# Exploring a minibinder's interface with cytochrome c

The starting design is a helical minibinder of 91 residues that sits against a cytochrome c from Actinomycetota, using its first, third and fourth helices. All structures and binding outcomes here come from computation, not measurement.

Target sequence, possibly one domain of the protein: MPANLSPDAKAGRELAIATGCASCHGSNGQGRVGPKFIGLADSQVLLSDGTTVTADDTYLYESIKNPDAKRRRGATSMMPSFNLSDAEIASIISYIRALKG

Starting design: NRQLIRFLEWVVRAEARRHGEDVERMLRAAREFVRLLKENGIPLTNRAIGAFIAYAFYGPMTKEGIAEDYLISLEEARRVLRAIQRAIAAQ

This is the structural model for those sequences.
């Protein structure tokens, strides 16, 4: 259980669990078959085409909204689409950003 | 339920391959889990799926751990845990 989450981040965690993110990313963002959320926000991500991007809000939003758009290098499976609203995605991003490592 | 069953099976395949487990055995366990939930009137949810994956591939959990990690009541966690244990034991 991550400590000291703001109310917005706590709501994002509940949503991530309810929508299925935790099945692949862990209930605390620790990573499972899917990559960890801990330390992800604003980190450098190597994509499958060999380019590196910053995991800023735009990247995080796009990853959740359209998971096929920018695949990470070494991804073994396609992340499923969840049909989340912009508000729901923002909430999950708030959670991801709270997980600093 | 069809989308959730497909999602469960997708995650099970991915995790079984990652852990070097027998994919077909783990799929049979997942299907039995779904059957036991239905038989006992427990809804199949992403929270229950998460609990199954955690237990099956990442180690045994208590009902308290499931309730805390997947944000479900202690009573629902108890029922889900029993279904997980029975499903795995049947394989």
């Amino acid at each position: 259980m991550p400590a000291n989450l703001s109310p917005d981040a706590k709501a994002g965690r509940e949503l991530a669990i309810a929508t299925g993110c935790a099945s692949c990313h862990g209930s605390n963002g620790q990573g499972r078959v899917g990559p960890k959320f801990i330390g992800l926000a604003d980190s450098q991500v190597l994509l499958s085409d060999g380019t590196t991007v910053t995991a800023d809000d735009t990247y995080l939003y796009e990853s959740i909204k359209n998971p096929d758009a920018k695949r990470r290098r070494g991804a073994t499976s396609m992340m499923p689409s969840f049909n989340l609203s912009d508000a729901e995605i923002a909430s999950i991003i708030s959670y991801i950003r709270a997980l600093k490592g | 339920n069809r989308q959730l069953i497909r999602f469960l099976e997708w995650v099970v395949r991915a995790e079984a391959r990652r852990h070097g487990e027998d994919v077909e055995r783990m799929l049979r366990a997942a299907r039995e889990f779904v059957r036991l939930l239905k038989e006992n009137g427990i809804p199949l949810t992403n929270r229950a799926i998460g609990a199954f994956i955690a237990y099956a591939f990442y180690g045994p959990m208590t009902k308290e751990g499931i309730a805390e990690d997947y944000l479900i009541s202690l009573e629902e966690a108890r029922r889900v845990l029993r279904a997980i244990q029975r499903a795995i034991a049947a394989q």

On binder helix 1, F7, W10 and V11 cover a patch around target S23, C24 and P80, while A14, E15 and R18 gather around target V33. Helix 3 reaches target E14, A18 to G20, and R32. Helix 4 and the following loop meet a surface that includes target R13, I17 and S27.

Each trial makes replacements in the best design so far, and they carry forward only where stated.

## Trial 1

Binder R47 forms a salt bridge with target E14 and touches A18, while binder I49 grazes target S23. What does R47F+I49T do?

The variant is predicted to bind far worse, with no reliable placement on the target. Losing the charge pair or disturbing helix 3 could be responsible.

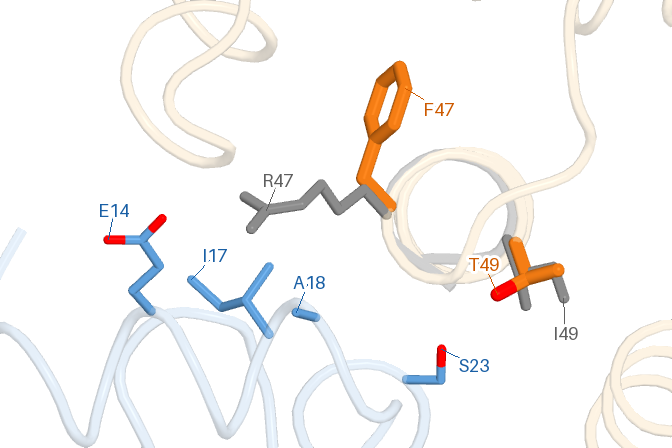
R47F+I49T overlaid on the earlier pose near target E14, A18 and S23, with old side chains gray, new ones orange and target residues blue. These views use one predicted model apiece and draw its polar contacts as dashes; the text follows the consensus of the predictions, so the two can differ.

## Trial 2

Binder I42 lies in a loop without steady target contact. How does I42L fare?

The predicted effect is strongly negative, and the binder's position becomes uncertain. Target contacts do not explain this, though the loop's shape may depend on isoleucine's branching.

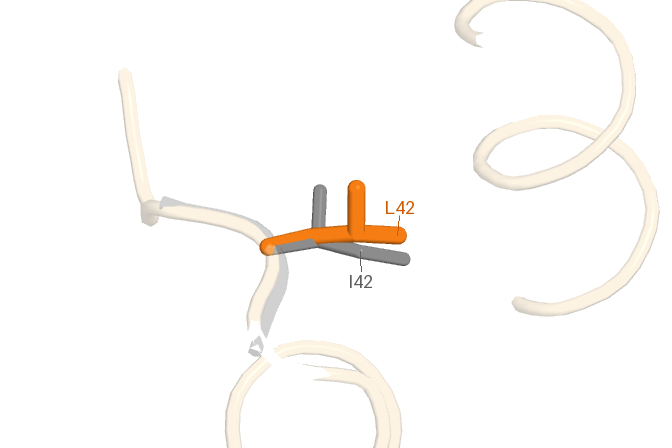
I42L overlaid on the earlier pose, with no target residue close enough to draw.

## Trial 3

What happens with L71P, where the binder's loop leucine rests against target E14 and I17?

It is computed to be highly unfavorable, and no convincing complex emerges. Proline has less reach and restricts the backbone, so it probably cannot cover the same surface.

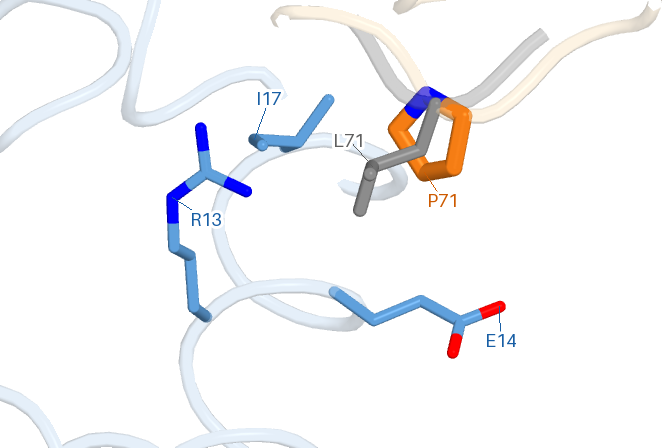
L71P on the earlier pose, beside target R13, E14 and I17.

## Trial 4

Binder A14 touches target V33, and binder R47 meets target E14 and A18. What comes of A14I+R47Y?

Binding is predicted to be much worse, with no dependable pose. Isoleucine may crowd target V33, and tyrosine cannot form the salt bridge, but their effects cannot be separated.

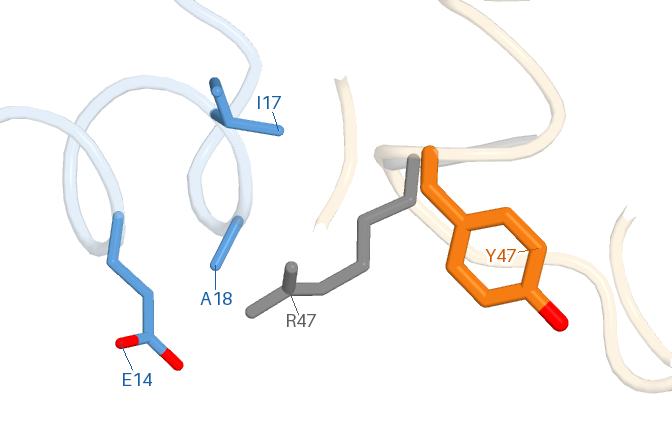
R47Y on the earlier pose, beside target E14, I17 and A18.

## Trial 5

On helix 4, binder E68 leans on target M1. What is the effect of E68D?

The predicted effect is sharply negative, leaving the binding mode unresolved. That peripheral contact hardly explains it; aspartate's lower preference for helices might contribute.

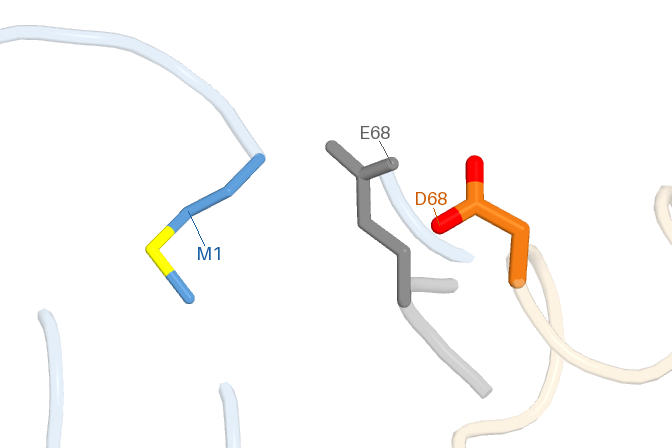
E68D beside target M1.

## Trial 6

Binder F7 lies against target G20, S23 and P80, and binder Y58 against target R32. How does F7Y+Y58F compare?

It is predicted to bind far worse and cannot be placed with confidence. A hydroxyl added at position 7 may be costly to bury, or the one removed at 58 may matter.

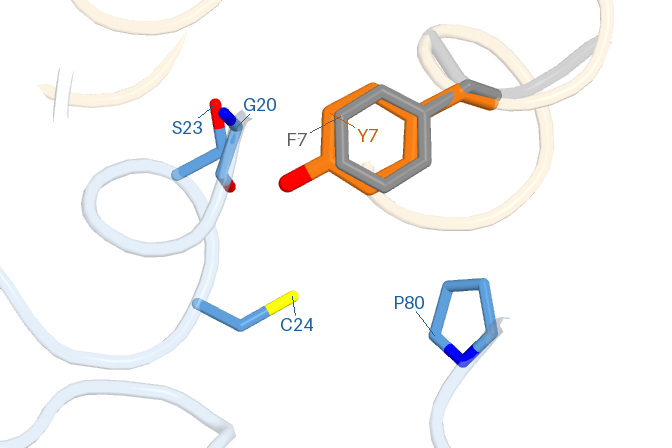
F7Y on the earlier pose, among target G20, S23, C24 and P80.

## Trial 7

Binder N46, on helix 3, touches target A18, T19 and G20, hydrogen bonding to the backbone of the first two. What does N46Y bring?

It is computed to be favorable and carries forward. Tyrosine gives up the hydrogen bonds but keeps those neighbors and reaches target F82, while binder V11 loses contact with target S23. The ring's broader surface may compensate in this setting.

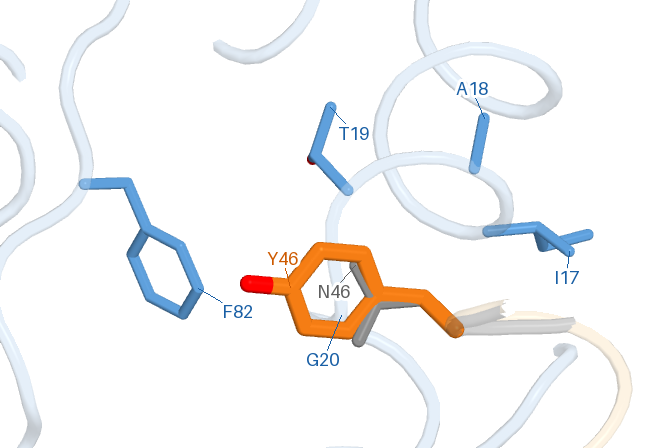
N46Y with target A18, T19, G20 and F82.

## Trial 8

What if L71R puts a positive charge where the binder's leucine meets target E14 and I17?

The design is predicted to bind much worse, and its pose is unreliable. Although target E14 offers an opposite charge, this result and L71P suggest that leucine's nonpolar fit matters more.

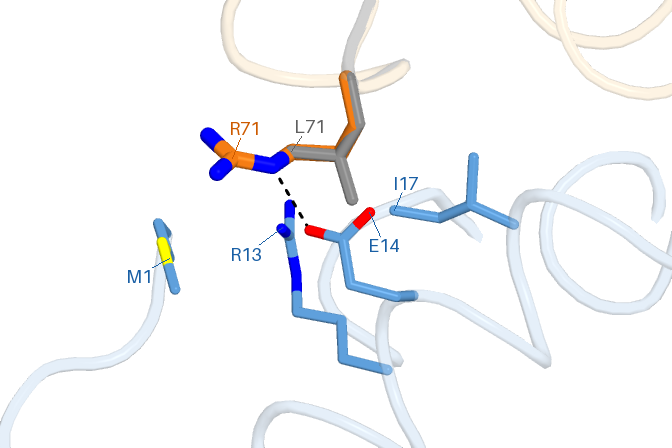
L71R near target R13, E14 and I17.

## Trial 9

Binder R18 now hydrogen bonds to the backbone of target R32 and touches V33, while binder A54 only brushes target R32. What follows from R18M+A54S?

The predicted effect is positive, and both replacements join N46Y in the best design so far. M18 lies against target R32 and V33, and S54 hydrogen bonds to target R32. Binder V11 and A14 regain contact with target S23 and V33, respectively. Methionine's flexible nonpolar chain, serine's hydroxyl or both may suit this target loop.

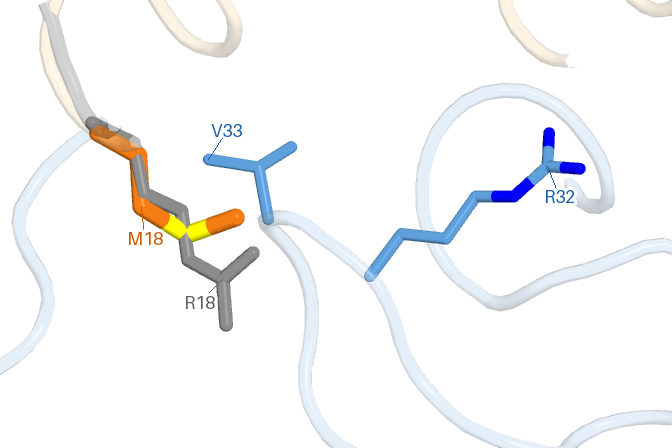
R18M beside target R32 and V33.

## Trial 10

Binder E68 now just skims target M1 and R13. What does reversing its charge with E68K do?

Predicted binding is about the same, so E68 stays. Lysine skims the same residues, suggesting that charge matters little here. Like glutamate, it also suits a helix better than aspartate does.

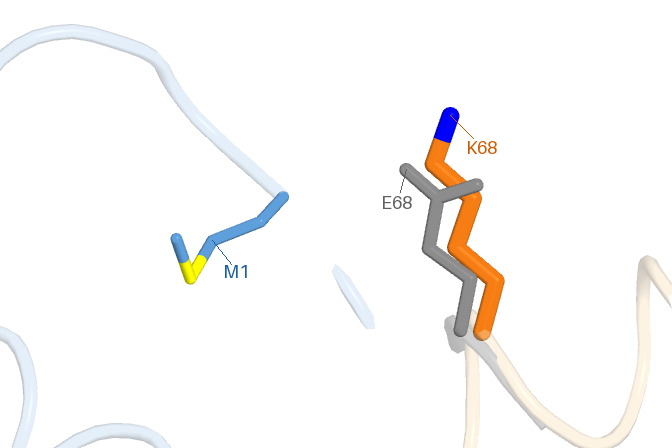
E68K beside target M1.

## Trial 11

Binder W10 spreads over target C24, S77, M78 and P80, and binder D69 touches target S27. How does W10S+D69N fare?

The pair is computed to be very unfavorable, with no trustworthy arrangement on the target. Serine probably leaves the tryptophan's patch uncovered, though D69N may contribute too.

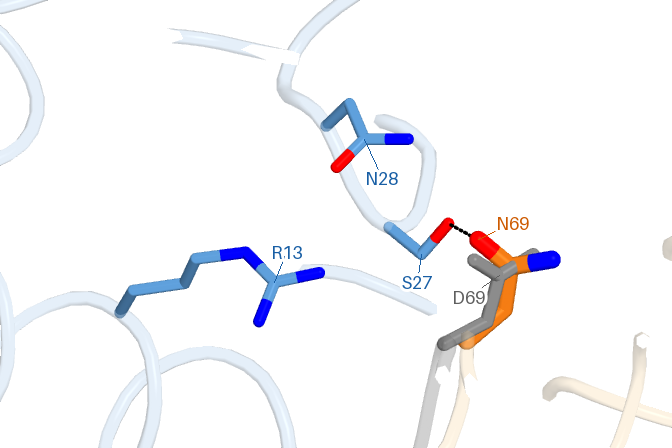
D69N near target R13, S27 and N28.

## Trial 12

What does V11L do where the binder's valine nestles against target S23 and C24?

It is predicted to bind worse. Leucine keeps both contacts, but binder F7 shifts from target G20 to C24, binder A14 loses target V33, and binder Y46 picks up target F82. The extra bulk may nudge helix 1 out of place.

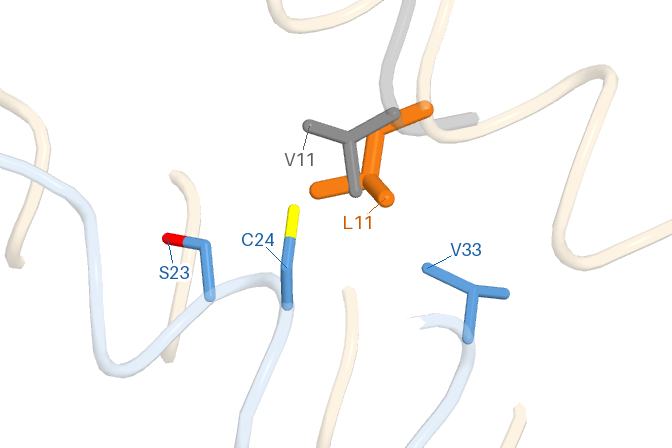
V11L with target S23, C24 and V33.

## Trial 13

Binder Y70 touches target I17 and S27 and hydrogen bonds to target R32. What is the result of Y70W?

The predicted effect is roughly neutral, and Y70 remains. Tryptophan trades the hydrogen bond for contact with target A22, perhaps an even exchange. Elsewhere, binder Y46 gains target F82 and binder V11 loses target S23.

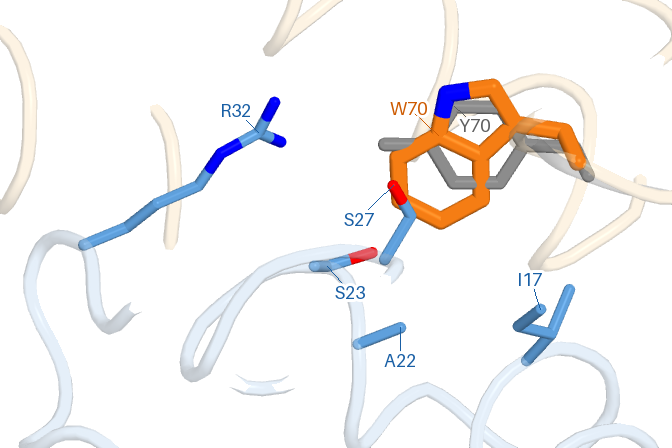
Y70W among target I17, A22, S27 and R32.

## Trial 14

Binder E15 rests on target V33 and hydrogen bonds to its backbone. How does E15F compare?

This replacement is computed to be unfavorable. Phenylalanine touches target S23, R32 and V33, but the hydrogen bond disappears, and binder V11 and A14 lose target S23 and V33, respectively. The ring seems to gain its contacts at its neighbors' expense.

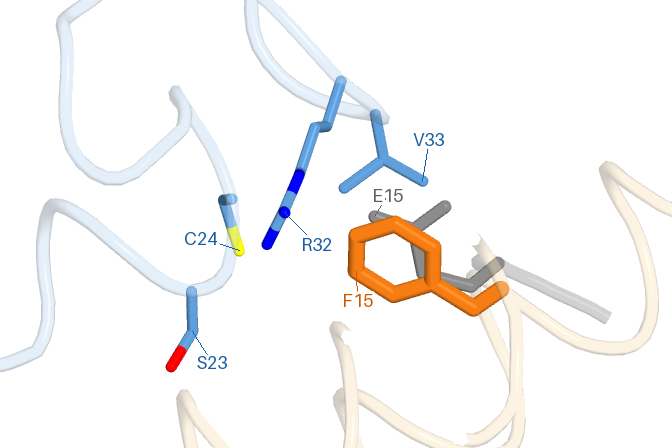
E15F near target S23, R32 and V33.

## Trial 15

With binder I49 grazing target S23 and binder D69 touching target S27, what does I49M+D69N do?

Binding is predicted to be worse. M49 still scarcely reaches target S23, while N69 hydrogen bonds to target S27 and N28. These contacts do not explain the decline, and they show that added hydrogen bonds need not mean a gain.

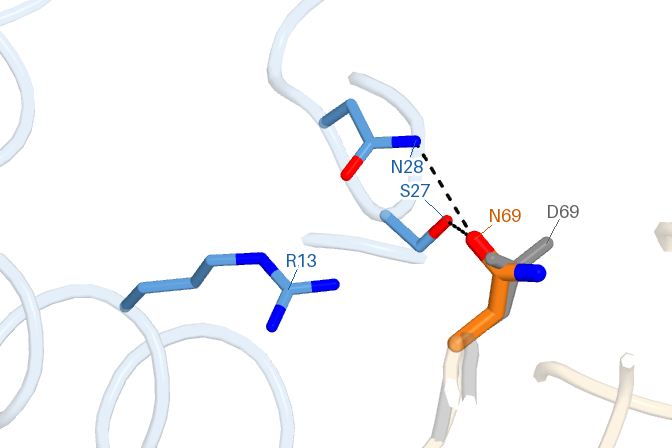
D69N with target R13, S27 and N28.

## Trial 16

Binder R47 pairs with target E14 and touches A18, while binder D69 meets target S27. What about R47L+D69T?

The predicted effect is large and negative, with no clear docking position. Every trial replacing R47 has fared this way, which suggests that arginine matters, but each also changed another residue.

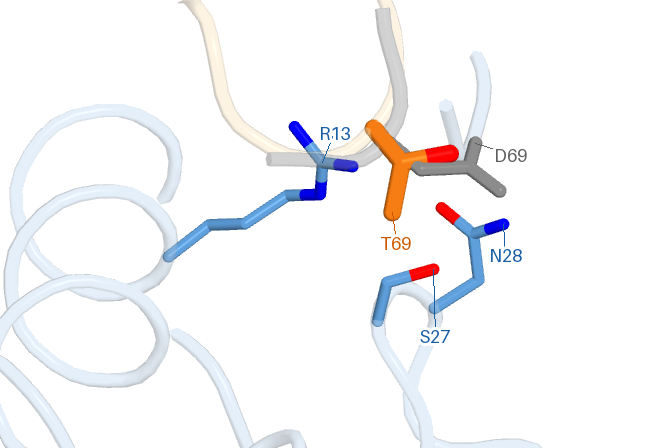
D69T on the earlier pose, near target R13, S27 and N28.

## Trial 17

Binder Y46 currently lies against target A18, T19 and G20. What happens when Y46N restores asparagine?

The design is predicted to bind better, and N46 carries forward with M18 and S54. Asparagine keeps those contacts and recovers the backbone hydrogen bonds to target A18 and T19, while binder F7 loses contact with target F82.

The opposite replacement helped in trial 7, so the preference may depend on context. With R18M+A54S present, tyrosine no longer consistently reaches target F82, which could leave the hydrogen bonds more valuable.

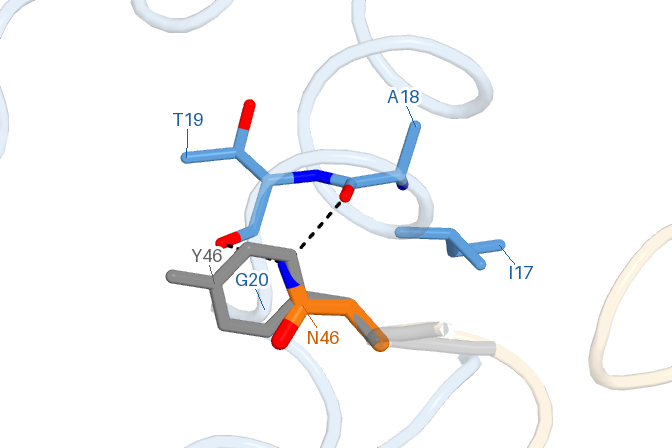
Y46N beside target A18, T19 and G20.

## Trial 18

Binder W10 covers target S77, M78 and P80, while binder Y70 touches target S27 and hydrogen bonds to R32. What does W10Y+Y70H yield?

The pair is computed to be about neutral and is not kept. Y10 touches target P80 and hydrogen bonds to the backbone of target M78, while H70 only grazes target I17 and S27. Binder D69 adds a backbone hydrogen bond to target S27. Gains and losses may cancel.

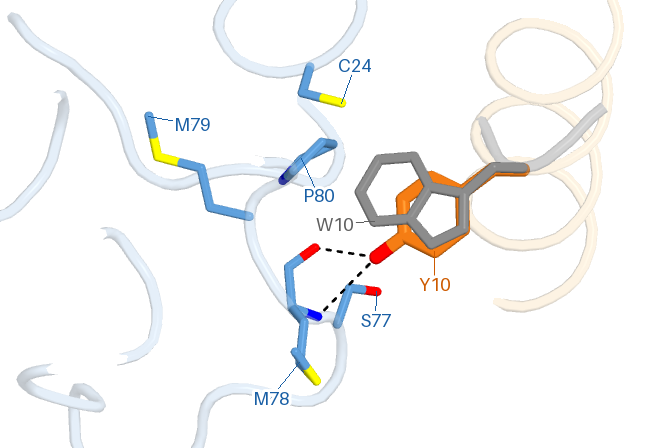
W10Y near target S77, M78 and P80.

## Trial 19

Binder W10 still covers target S77, M78 and P80, and binder D22 sits in a loop without steady target contact. How does W10H+D22S fare?

The predicted effect is positive, and both replacements are kept. H10 exchanges tryptophan's broad contact for a hydrogen bond to the backbone of target M78, while S22 makes no lasting target contact. A compact polar ring may suit that backbone, though D22S could help through the binder's loop or charge.

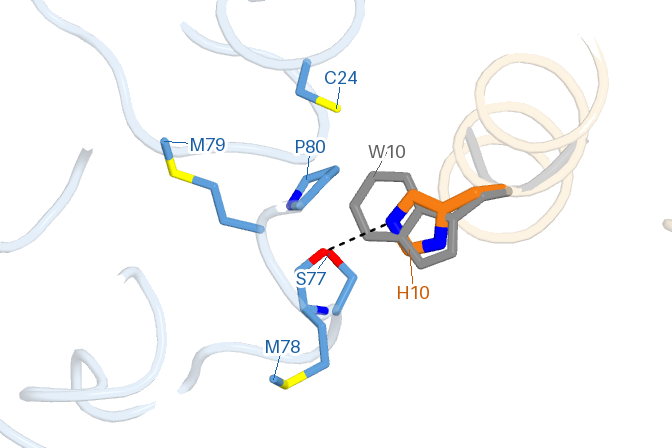
W10H near target S77, M78 and P80.

## What does this target want from a binder?

The best design overall carries W10H+R18M+D22S+A54S. It is predicted to bind far better than the start, with a confidently modelled interface.

Final sequence: NRQLIRFLEHVVRAEARMHGESVERMLRAAREFVRLLKENGIPLTNRAIGAFISYAFYGPMTKEGIAEDYLISLEEARRVLRAIQRAIAAQ

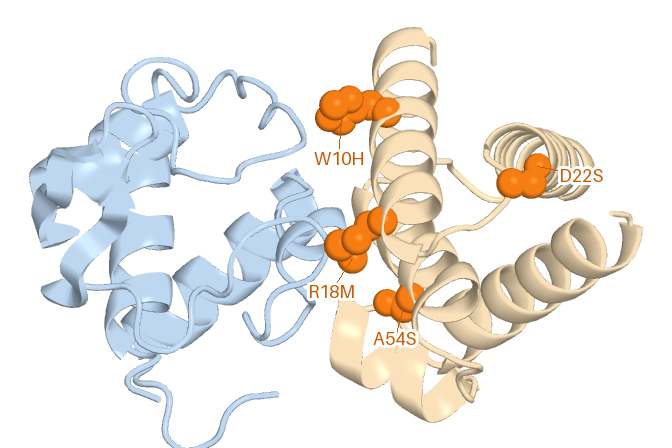
The final complex, with the target pale blue, the binder pale orange and side chains that differ from the start as orange spheres.

On binder helix 1, the predictions favor a close nonpolar fit from F7 and V11 around target S23, and a ring at position 10 that can hydrogen bond to the backbone of target M78. Around target R32 and V33, they favor mixed chemistry: packing from binder A14, M18 and Y58, with hydrogen bonds from E15, S54 and Y70, although tryptophan is tolerated at 70.

Along target E14 to G20, the preferred binder residues are a nonpolar L71 and, in the final context, a backbone-binding N46. Binder R47 and D69 appear worth keeping, though neither was replaced alone, and in the final model R47 touches target A18 without its salt bridge.

The predictions argue against extra bulk at binder position 11, phenylalanine at 15, and proline or arginine at 71. They also warn against assuming that similar side chains are interchangeable, since I42L and E68D are both computed to be very unfavorable despite having little or no contact with the target.